Designing a nanobody against a SnoaL-like polyketide cyclase

How does a binder hold a surface that mixes greasy side chains with polar ones? This site, on a SnoaL-like polyketide cyclase from unclassified Chloroflexota, sets methionines, isoleucines and prolines alongside histidines and a glutamate. Nonpolar groups favor burial, while polar groups need a new partner whenever they lose their water. All structures and binding effects described here are model predictions, and none is an experimental finding.

Target sequence: MSGEENKALVRRYLDAISGKPKPTSILDQFLSDEILKRHIAETEFGFPNYEIIAEEMLADGDKVMVKVLIRGVHRGNFMGIPATGKQIEALGALIYTITNGKISDHWMLADSMTMMQQLGVIPVQEA

Starting nanobody: EVQLVESGGGVVQPGGSLRLSCVASRITVKNSIMAWYRQTPGNQRDWLATILPFDVTFYADSVKGRFTVSRDNAKNTVYLQMNSLRPEDTALYYCRDELSLYWGQGTLVTVSS

Structure prediction before any mutation:
């Protein structure tokens, strides 16, 4: 598939889940990556209907790199952190690998320090 | 890739203590969210304790006051100190790096009367 076709797939995937319930039936249309599907379910439990908004996309070969903005309200247990009721807004990056028209693997990094500070569970440090 | 190696499990009498270790590679435990879980046969893994940067910790109600999570940044190691052990604490214990989602292989703790 071309880089533009791969970017279009990732865009459709993110549009299908961002700010919405993320049932297995929807995830299975786009993902064969079992680790990512489980992570999405865990994150959705902590932050119901969380947004994942693509800000930039680059494609090369079978890979799509995406700069994302992640937003949500902390309503459930997440990574052992009890629900705080606080809003998060943090940047992240993912590299998706596309195989046979589905996302088959990922690499990701999120600004977890900012997220933990926004949840009020670690101190905010002055620059 | 991240590697996590648990150790320190064994057989102990009720009321006894054990300290589990989790040695990490390819991550720095100081800057990560590290957690301990346990699993009994036929059940899902249960979360027990989490340690965040700046040594902020959280515990499941079932272990609060008995278990303590800590770390040694120089050894890149996370610990679970388990005191006042009960037969229901018998399980396979895992550490997890919550940011990378990697698990260790687990270490078995058996509490038998």
């Amino acid at each position: 598939m071309s880089g533009e076709e791969n970017k279009a797939l990732v865009r459709r995937y993110l549009d299908a889940i961002s700010g919405k319930p993320k049932p297995t039936s929807i995830l299975d249309q786009f993902l064969s990556d079992e680790i990512l599907k489980r992570h999405i379910a865990e994150t959705e439990f902590g932050f119901p209907n969380y947004e994942i908004i693509a800000e930039e996309m680059l494609a090369d070969g079978d890979k799509v790199m995406v700069k994302v903005l992640i937003r949500g309200v902390h309503r459930g247990n997440f990574m052992g952190i009890p629900a705080t009721g606080k809003q998060i807004e943090a940047l992240g990056a993912l590299i998706y690998t596309i195989t046979n028209g589905k996302i088959s693997d990922h690499w990701m990094l999120a600004d977890s320090m900012t997220m933990m500070q926004q949840l009020g569970v670690i101190p905010v440090q002055e620059a | 890739e991240v590697q996590l190696v648990e150790s320190g499990g064994g057989v102990v009498q009720p009321g006894g203590s054990l300290r589990l270790s989790c040695v990490a590679s390819r991550i720095t435990v100081k800057n990560s969210i590290m957690a301990w879980y346990r699993q009994t046969p036929g059940n899902q893994r249960d979360w027990l304790a989490t340690i965040l940067p700046f040594d902020v910790t959280f515990y499941a109600d079932s272990v609060k006051g008995r278990f303590t999570v800590s770390r040694d940044n120089a050894k890149n190691t996370v610990y679970l100190q388990m005191n006042s052990l009960r037969p229901e604490d018998t399980a396979l214990y895992y550490c997890r790096d919550e940011l990378s989602l990697y698990w260790g292989q687990g270490t078995l703790v058996t509490v038998s009367s």

Numbering is sequential along each chain, without an antibody scheme. Each step makes substitutions in the parent, the best nanobody so far, and is compared with it. CDR1, CDR2 and CDR3 are the nanobody's binding loops.

1. What does Glu98→Leu do in CDR3, where the glutamate lies against target Met79? The variant is a better predicted binder and becomes the parent. Leucine reaches target Phe78 as well as Met79, and binder Arg96 now meets Met79, though Ile33 loses it. Removing a charge from these nonpolar surroundings probably helps.

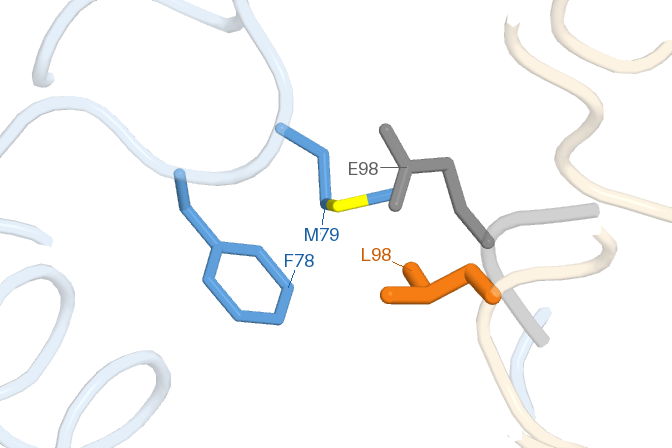
Glu98→Leu beside target Phe78 and Met79, with the old side chain gray, the new one orange and target residues blue. The close-ups each come from a single predicted structure, whose polar contacts are dashed; the text goes by what most predictions agree on, which may be fewer bonds.

2. How does Phe54→Ile + Leu101→Ile fare, given that Phe54 in CDR2 touches target Ile122 and Pro123, and Leu101 in CDR3 touches target Ile35, His39, His106 and Met108? The result is a predicted loss. Ile54 keeps both partners, while Ile101 loses Met108. Branching near the backbone may fit less well, but either substitution could be responsible.

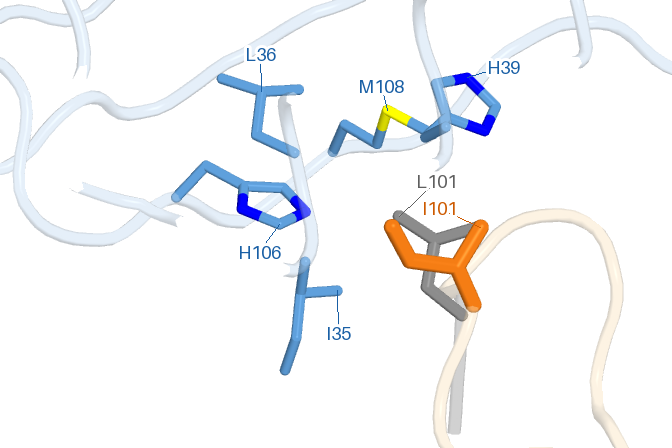
Leu101→Ile with target Ile35, Leu36, His39, His106 and Met108.

3. What follows from Ile33→Val, a one-carbon trim of the CDR1 residue resting on target Met116? It gives a poorer predicted binder. The model cannot place this variant reliably, so the idea that valine is too short to fill the space remains an inference.

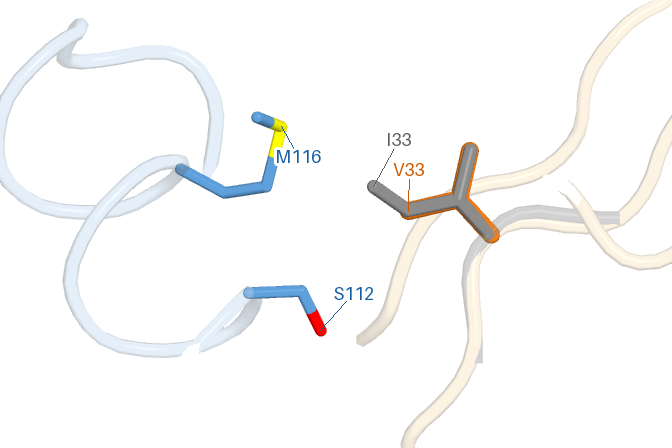
Ile33→Val near target Ser112 and Met116, with the variant laid onto the parent's pose.

4. Proline in CDR2 touches target Met113 and Ile122, so what does Pro53→Arg bring? A large predicted loss follows, with no trustworthy binding geometry. A long, charged side chain probably suits these nonpolar neighbors badly, and the loop also gives up proline's rigidity.

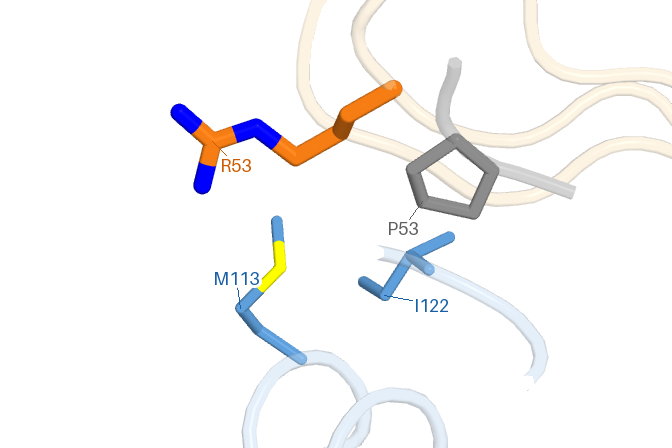
Pro53→Arg with target Met113 and Ile122.

5. What happens with Leu98→Gly, which removes the side chain lying against target Phe78 and Met79? This is a predicted gain, and Gly98 is carried forward. Glycine only grazes those residues, so contacts do not explain the result. Extra room or backbone freedom may let CDR3 settle more comfortably.

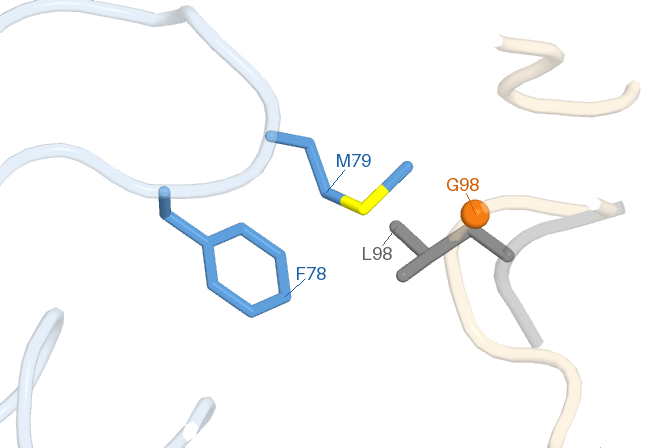
Leu98→Gly with target Phe78 and Met79.

6. How does CDR2 take Leu52→Ile + Phe54→Tyr, when Leu52 touches target Ile81, Met116, Val121 and Ile122, and Phe54 touches target Ile122, Pro123 and Gln125? Predicted binding is about the same, and the parent stays. The contacts with Ile81 and Gln125 disappear, as does a hydrogen bond from binder Trp47 to the target Met79 backbone. Keeping most of the nonpolar cover seems to suffice.

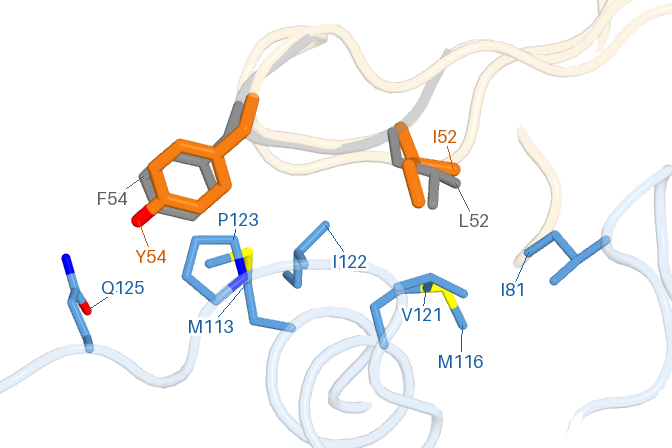
Leu52→Ile + Phe54→Tyr with target Ile81, Met116, Val121, Ile122 and Pro123.

7. Where does Thr50→Lys lead, given that this CDR2 threonine hydrogen-bonds to the backbone of target Met79? The variant is a far poorer predicted binder, and its placement is uncertain. Lysine is probably too long to reproduce a close bond to the backbone, and its charge would be costly to bury.

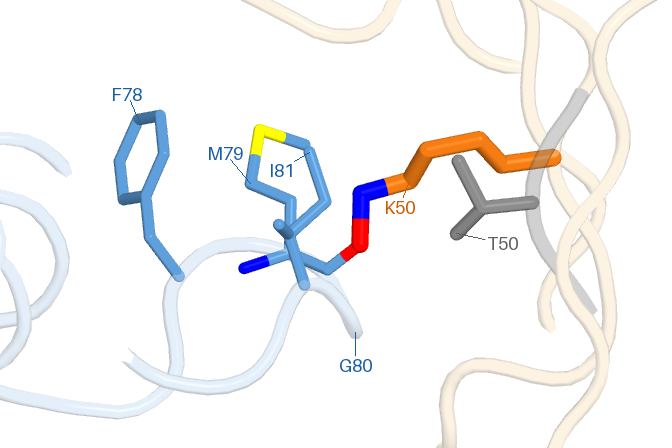
Thr50→Lys with target Phe78, Met79, Gly80 and Ile81.

8. What comes of Ile33→Tyr + Phe58→Tyr, with Ile33 now touching target Met79, Ser112 and Met116, and Phe58 in CDR2 covering target Gly80, Ile81, Pro82 and Val121? The pair brings a predicted loss. Tyr33 retains only Met116, and Tyr58 loses Val121. Added bulk or hydroxyl groups may spoil the fit at either position.

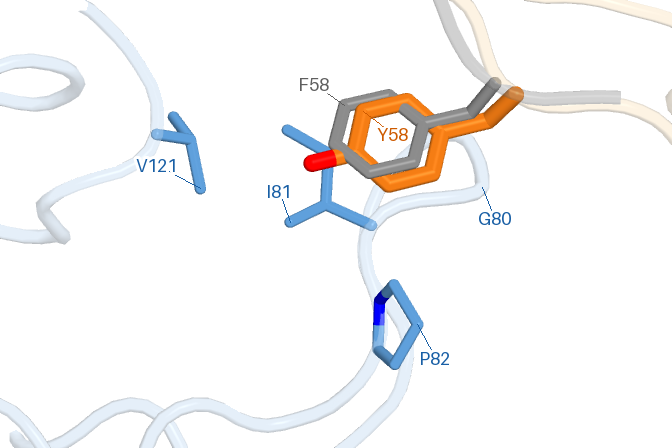
Phe58→Tyr with target Gly80, Ile81, Pro82 and Val121.

9. What is the effect of Leu101→Trp, where the leucine sits against target His39 and His106? The prediction is essentially unchanged, and leucine stays. Tryptophan leaves His106, lies along target Arg38, His39 and Glu42, and hydrogen-bonds to His39. The new interactions may simply offset what is given up.

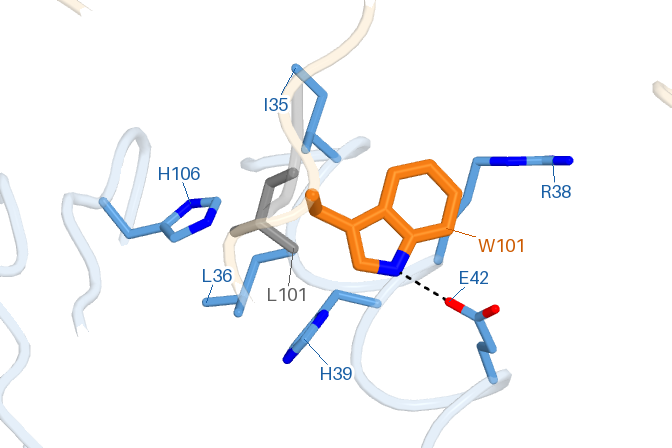
Leu101→Trp with target Arg38, His39, Glu42 and His106.

10. How does Ile33→Ser affect a position that touches target Met79, Ser112 and Met116? It yields a poorer predicted binder. Serine makes only faint contact with the methionines. Taken with the valine result, this suggests that the position needs enough nonpolar bulk to fill the space beside them.

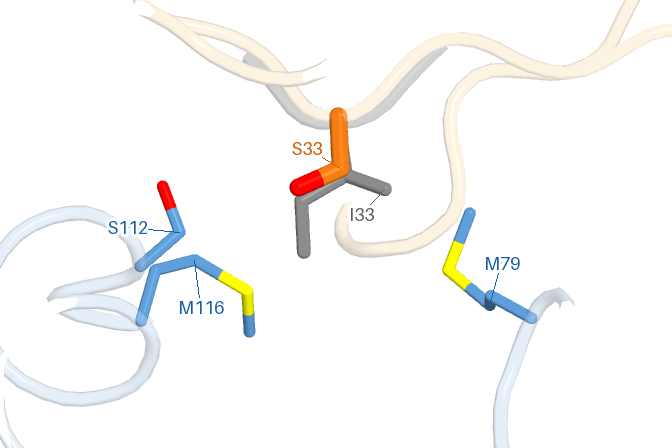
Ile33→Ser with target Met79, Ser112 and Met116.

11. What about Leu101→Ser + Tyr102→Lys in CDR3, where Leu101 meets target His39 and His106, and Tyr102 brushes target His106 and Trp107? There is no clear predicted change, so neither is kept. Ser101 still touches His39 and hydrogen-bonds to His106, while Lys102 finds no lasting partner. The histidines apparently accept a polar neighbor as well as a greasy one.

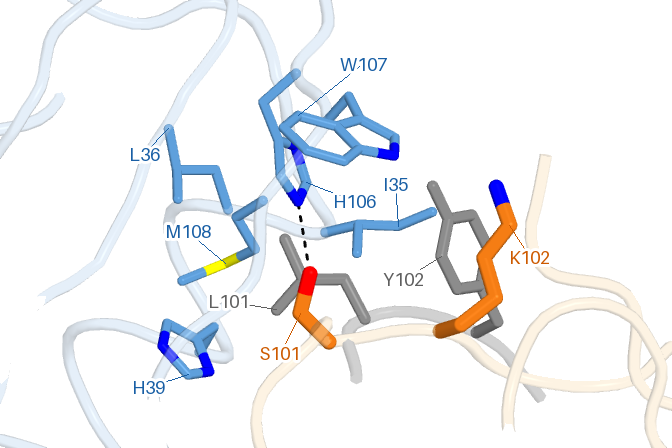
Leu101→Ser + Tyr102→Lys with target His39, His106 and Trp107.

12. What does Thr50→Asn + Leu52→Gly do to the bond with the target Met79 backbone and to leucine's contacts with target Ile81, Met116, Val121 and Ile122? The predicted loss is large, and the model finds no dependable arrangement. Asparagine may miss the bond and glycine may leave a cavity, but their effects cannot be separated.

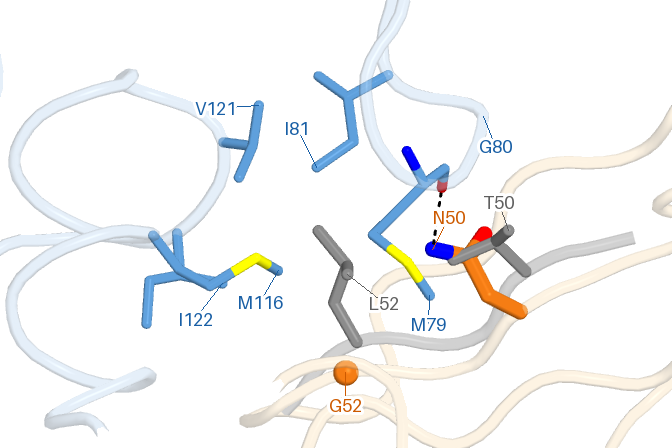
Thr50→Asn + Leu52→Gly with target Met79, Ile81, Met116, Val121 and Ile122.

13. How does Ile33→Phe + Leu101→His turn out, with Ile33 against target Met79, Ser112 and Met116, and Leu101 against target His39 and His106? The variant is a poorer predicted binder. Phe33 keeps Met79 and reaches target Phe78 but leaves Ser112 and Met116. His101 adds target Ile35 and a hydrogen bond to His106. Position 33 is the likelier cause, given its earlier sensitivity, though this step does not isolate it.

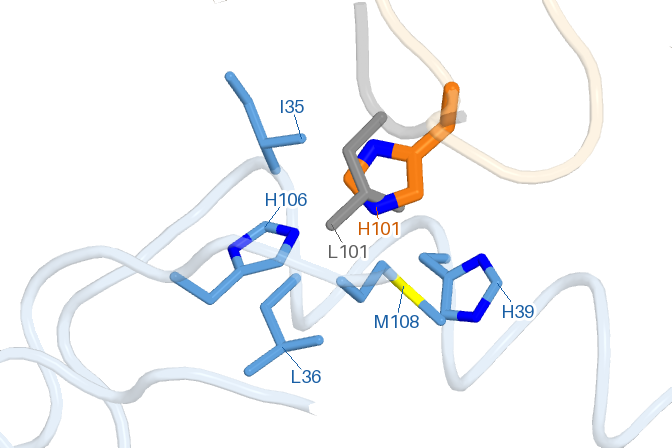
Leu101→His with target Ile35, His39, His106 and Met108.

14. Gly98 skims target Phe78 and Met79, and Tyr102 skims target His106 and Trp107, so what does Gly98→Met + Tyr102→Met achieve? The outcome is a predicted loss. Met98 touches target Met79, and Met102 has no stable contact. Elsewhere, binder Trp47 loses its hold on Met79, and Pro53 loses target Ile122. Bulk at 98 may displace its neighbors, although Met102 could contribute.

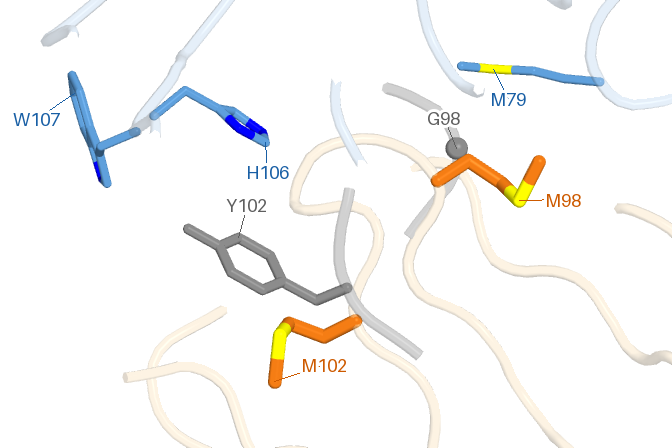
Gly98→Met + Tyr102→Met with target Met79, His106 and Trp107.

15. What does Pro53→Arg do now that the parent carries Gly98, with proline still touching target Met113 and Ile122? It is again a predicted loss, though a smaller one. Arginine keeps Met113 but loses Ile122, and the backbone of binder Asn31 gains a hydrogen bond to target Ser112. That bond apparently cannot replace proline's compact fit.

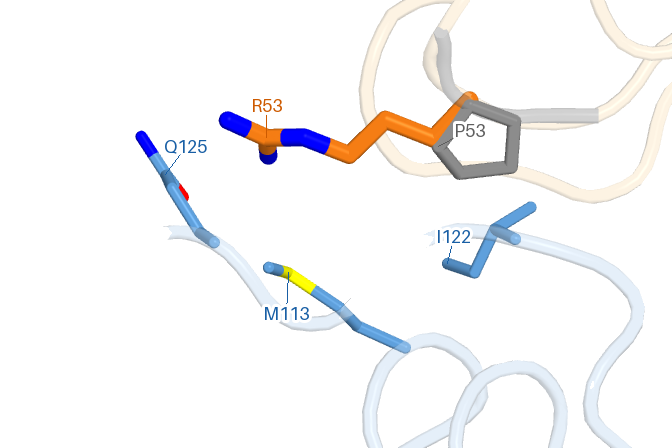
Pro53→Arg with target Met113, Ile122 and Gln125.

16. What results from Thr50→Gly, which removes the side chain bonded to the target Met79 backbone? This variant is a much poorer predicted binder. Glycine makes no persistent contact with the target. Since nothing bulky or charged is introduced, the result suggests that threonine itself, probably through its hydrogen bond, anchors the interface.

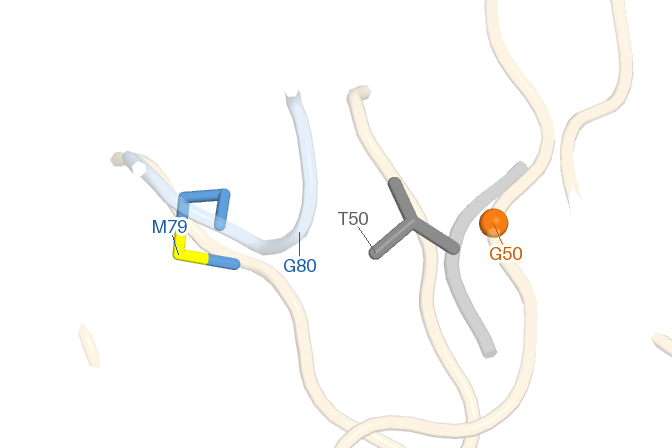
Thr50→Gly with target Met79 and Gly80.

17. How does Lys30→Glu + Leu101→Arg compare, when Lys30 in CDR1 has no regular target partner and Leu101 touches target His39 and His106? The pair gives a predicted gain and becomes the parent. Arg101 keeps the histidines and extends to target Ile35 and Met108, although binder Trp47 loses its hydrogen bond to target Met79. Glu30 has no regular partner either. Arginine's reach is a plausible reason, but the charge reversal at 30 may also matter.

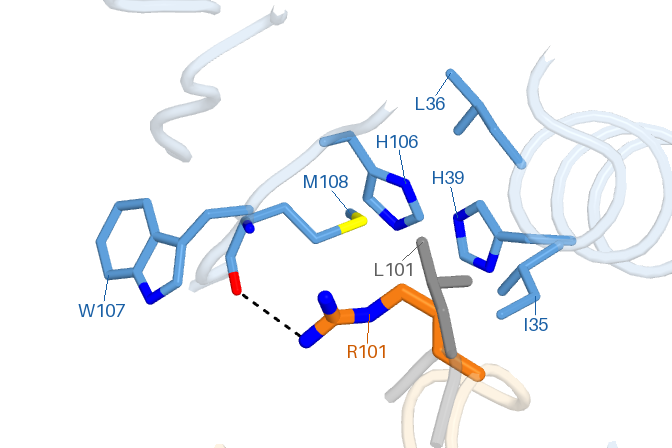
Leu101→Arg with target Ile35, His39, His106 and Met108.

18. What happens when Gly98→Glu restores the starting residue at a position that only grazes target Met79? A large predicted loss results. Glutamate contacts Met79, but the nanobody shifts: Thr50 loses its backbone hydrogen bond, Trp47 leaves Met79, and Asn31 leaves target Met113. As the earlier steps at 98 suggest, bulk seems unwelcome here, especially when charged.

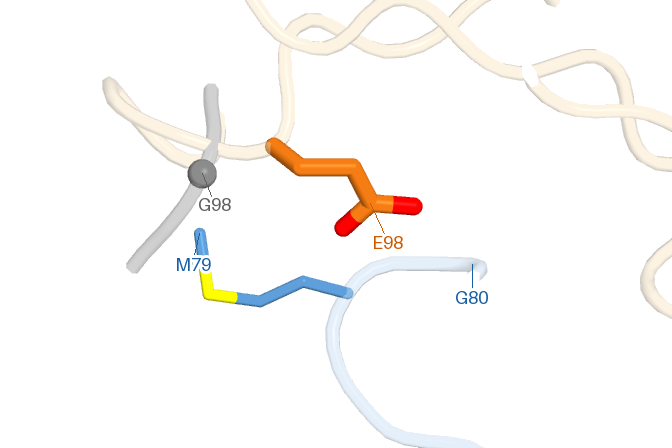
Gly98→Glu with target Met79 and Gly80.

19. What does Ile33→Val + Phe58→Leu do, with Ile33 touching target Met79 and Met116, and Phe58 touching target Ile81, Pro82 and Val121? It makes a far poorer predicted binder. Val33 keeps only Met116 and Leu58 only Ile81, while binder Leu52 and Pro53 also lose contacts. Arg101 trades target Met108 for a salt bridge to Asp105 and a hydrogen bond to the His106 backbone. These polar gains apparently cannot repay the lost nonpolar packing.

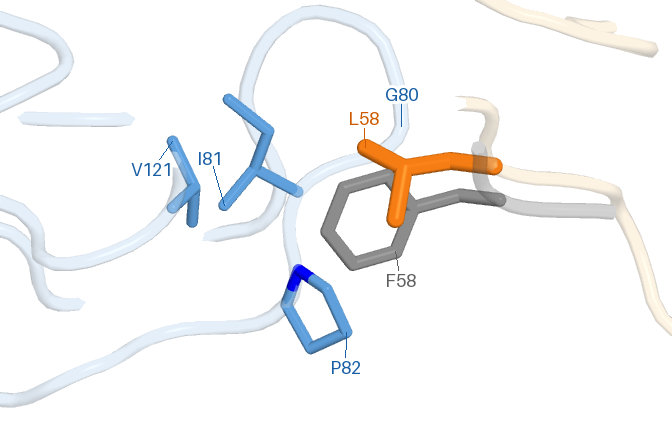
Phe58→Leu with target Gly80, Ile81, Pro82 and Val121.

The best design comes from step 17 and carries Lys30→Glu + Glu98→Gly + Leu101→Arg. It is a far better predicted binder than the start, with moderate confidence in its modelled interface.

Final nanobody: EVQLVESGGGVVQPGGSLRLSCVASRITVENSIMAWYRQTPGNQRDWLATILPFDVTFYADSVKGRFTVSRDNAKNTVYLQMNSLRPEDTALYYCRDGLSRYWGQGTLVTVSS

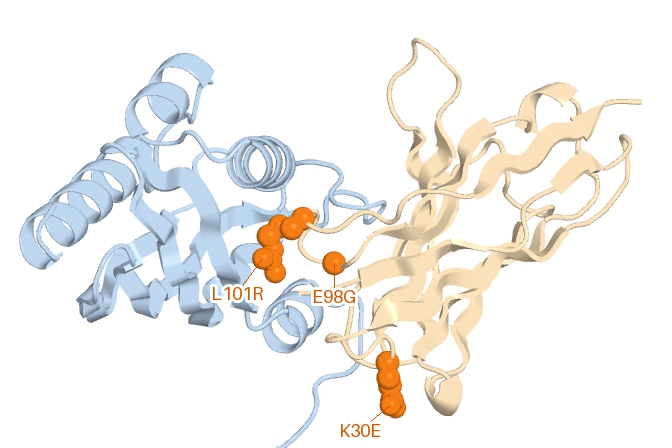
The whole final complex, with the target pale blue, the binder pale orange and side chains that differ from the start as orange spheres.

The predictions favor a close nonpolar fit over target Met79, Ile81, Pro82, Met113, Met116, Val121 and Ile122. The binder supplies it with isoleucine at 33, a leucine-sized side chain at 52, compact proline at 53 and aromatic rings at 54 and 58, although 52, 54 and 58 are tested only in pairs of substitutions. Thr50 provides a short hydrogen bond to the target Met79 backbone. Framework Trp47 and the salt bridge from Arg96 to target Glu42 complete the modelled interface, but neither position is varied.

Position 98 does best as glycine. Position 101, facing the target histidines, accepts varied chemistry, and arginine there, together with Glu30, gives the best prediction. The models argue against replacing Thr50, shrinking or enlarging Ile33, and putting charged side chains at 53 or 98.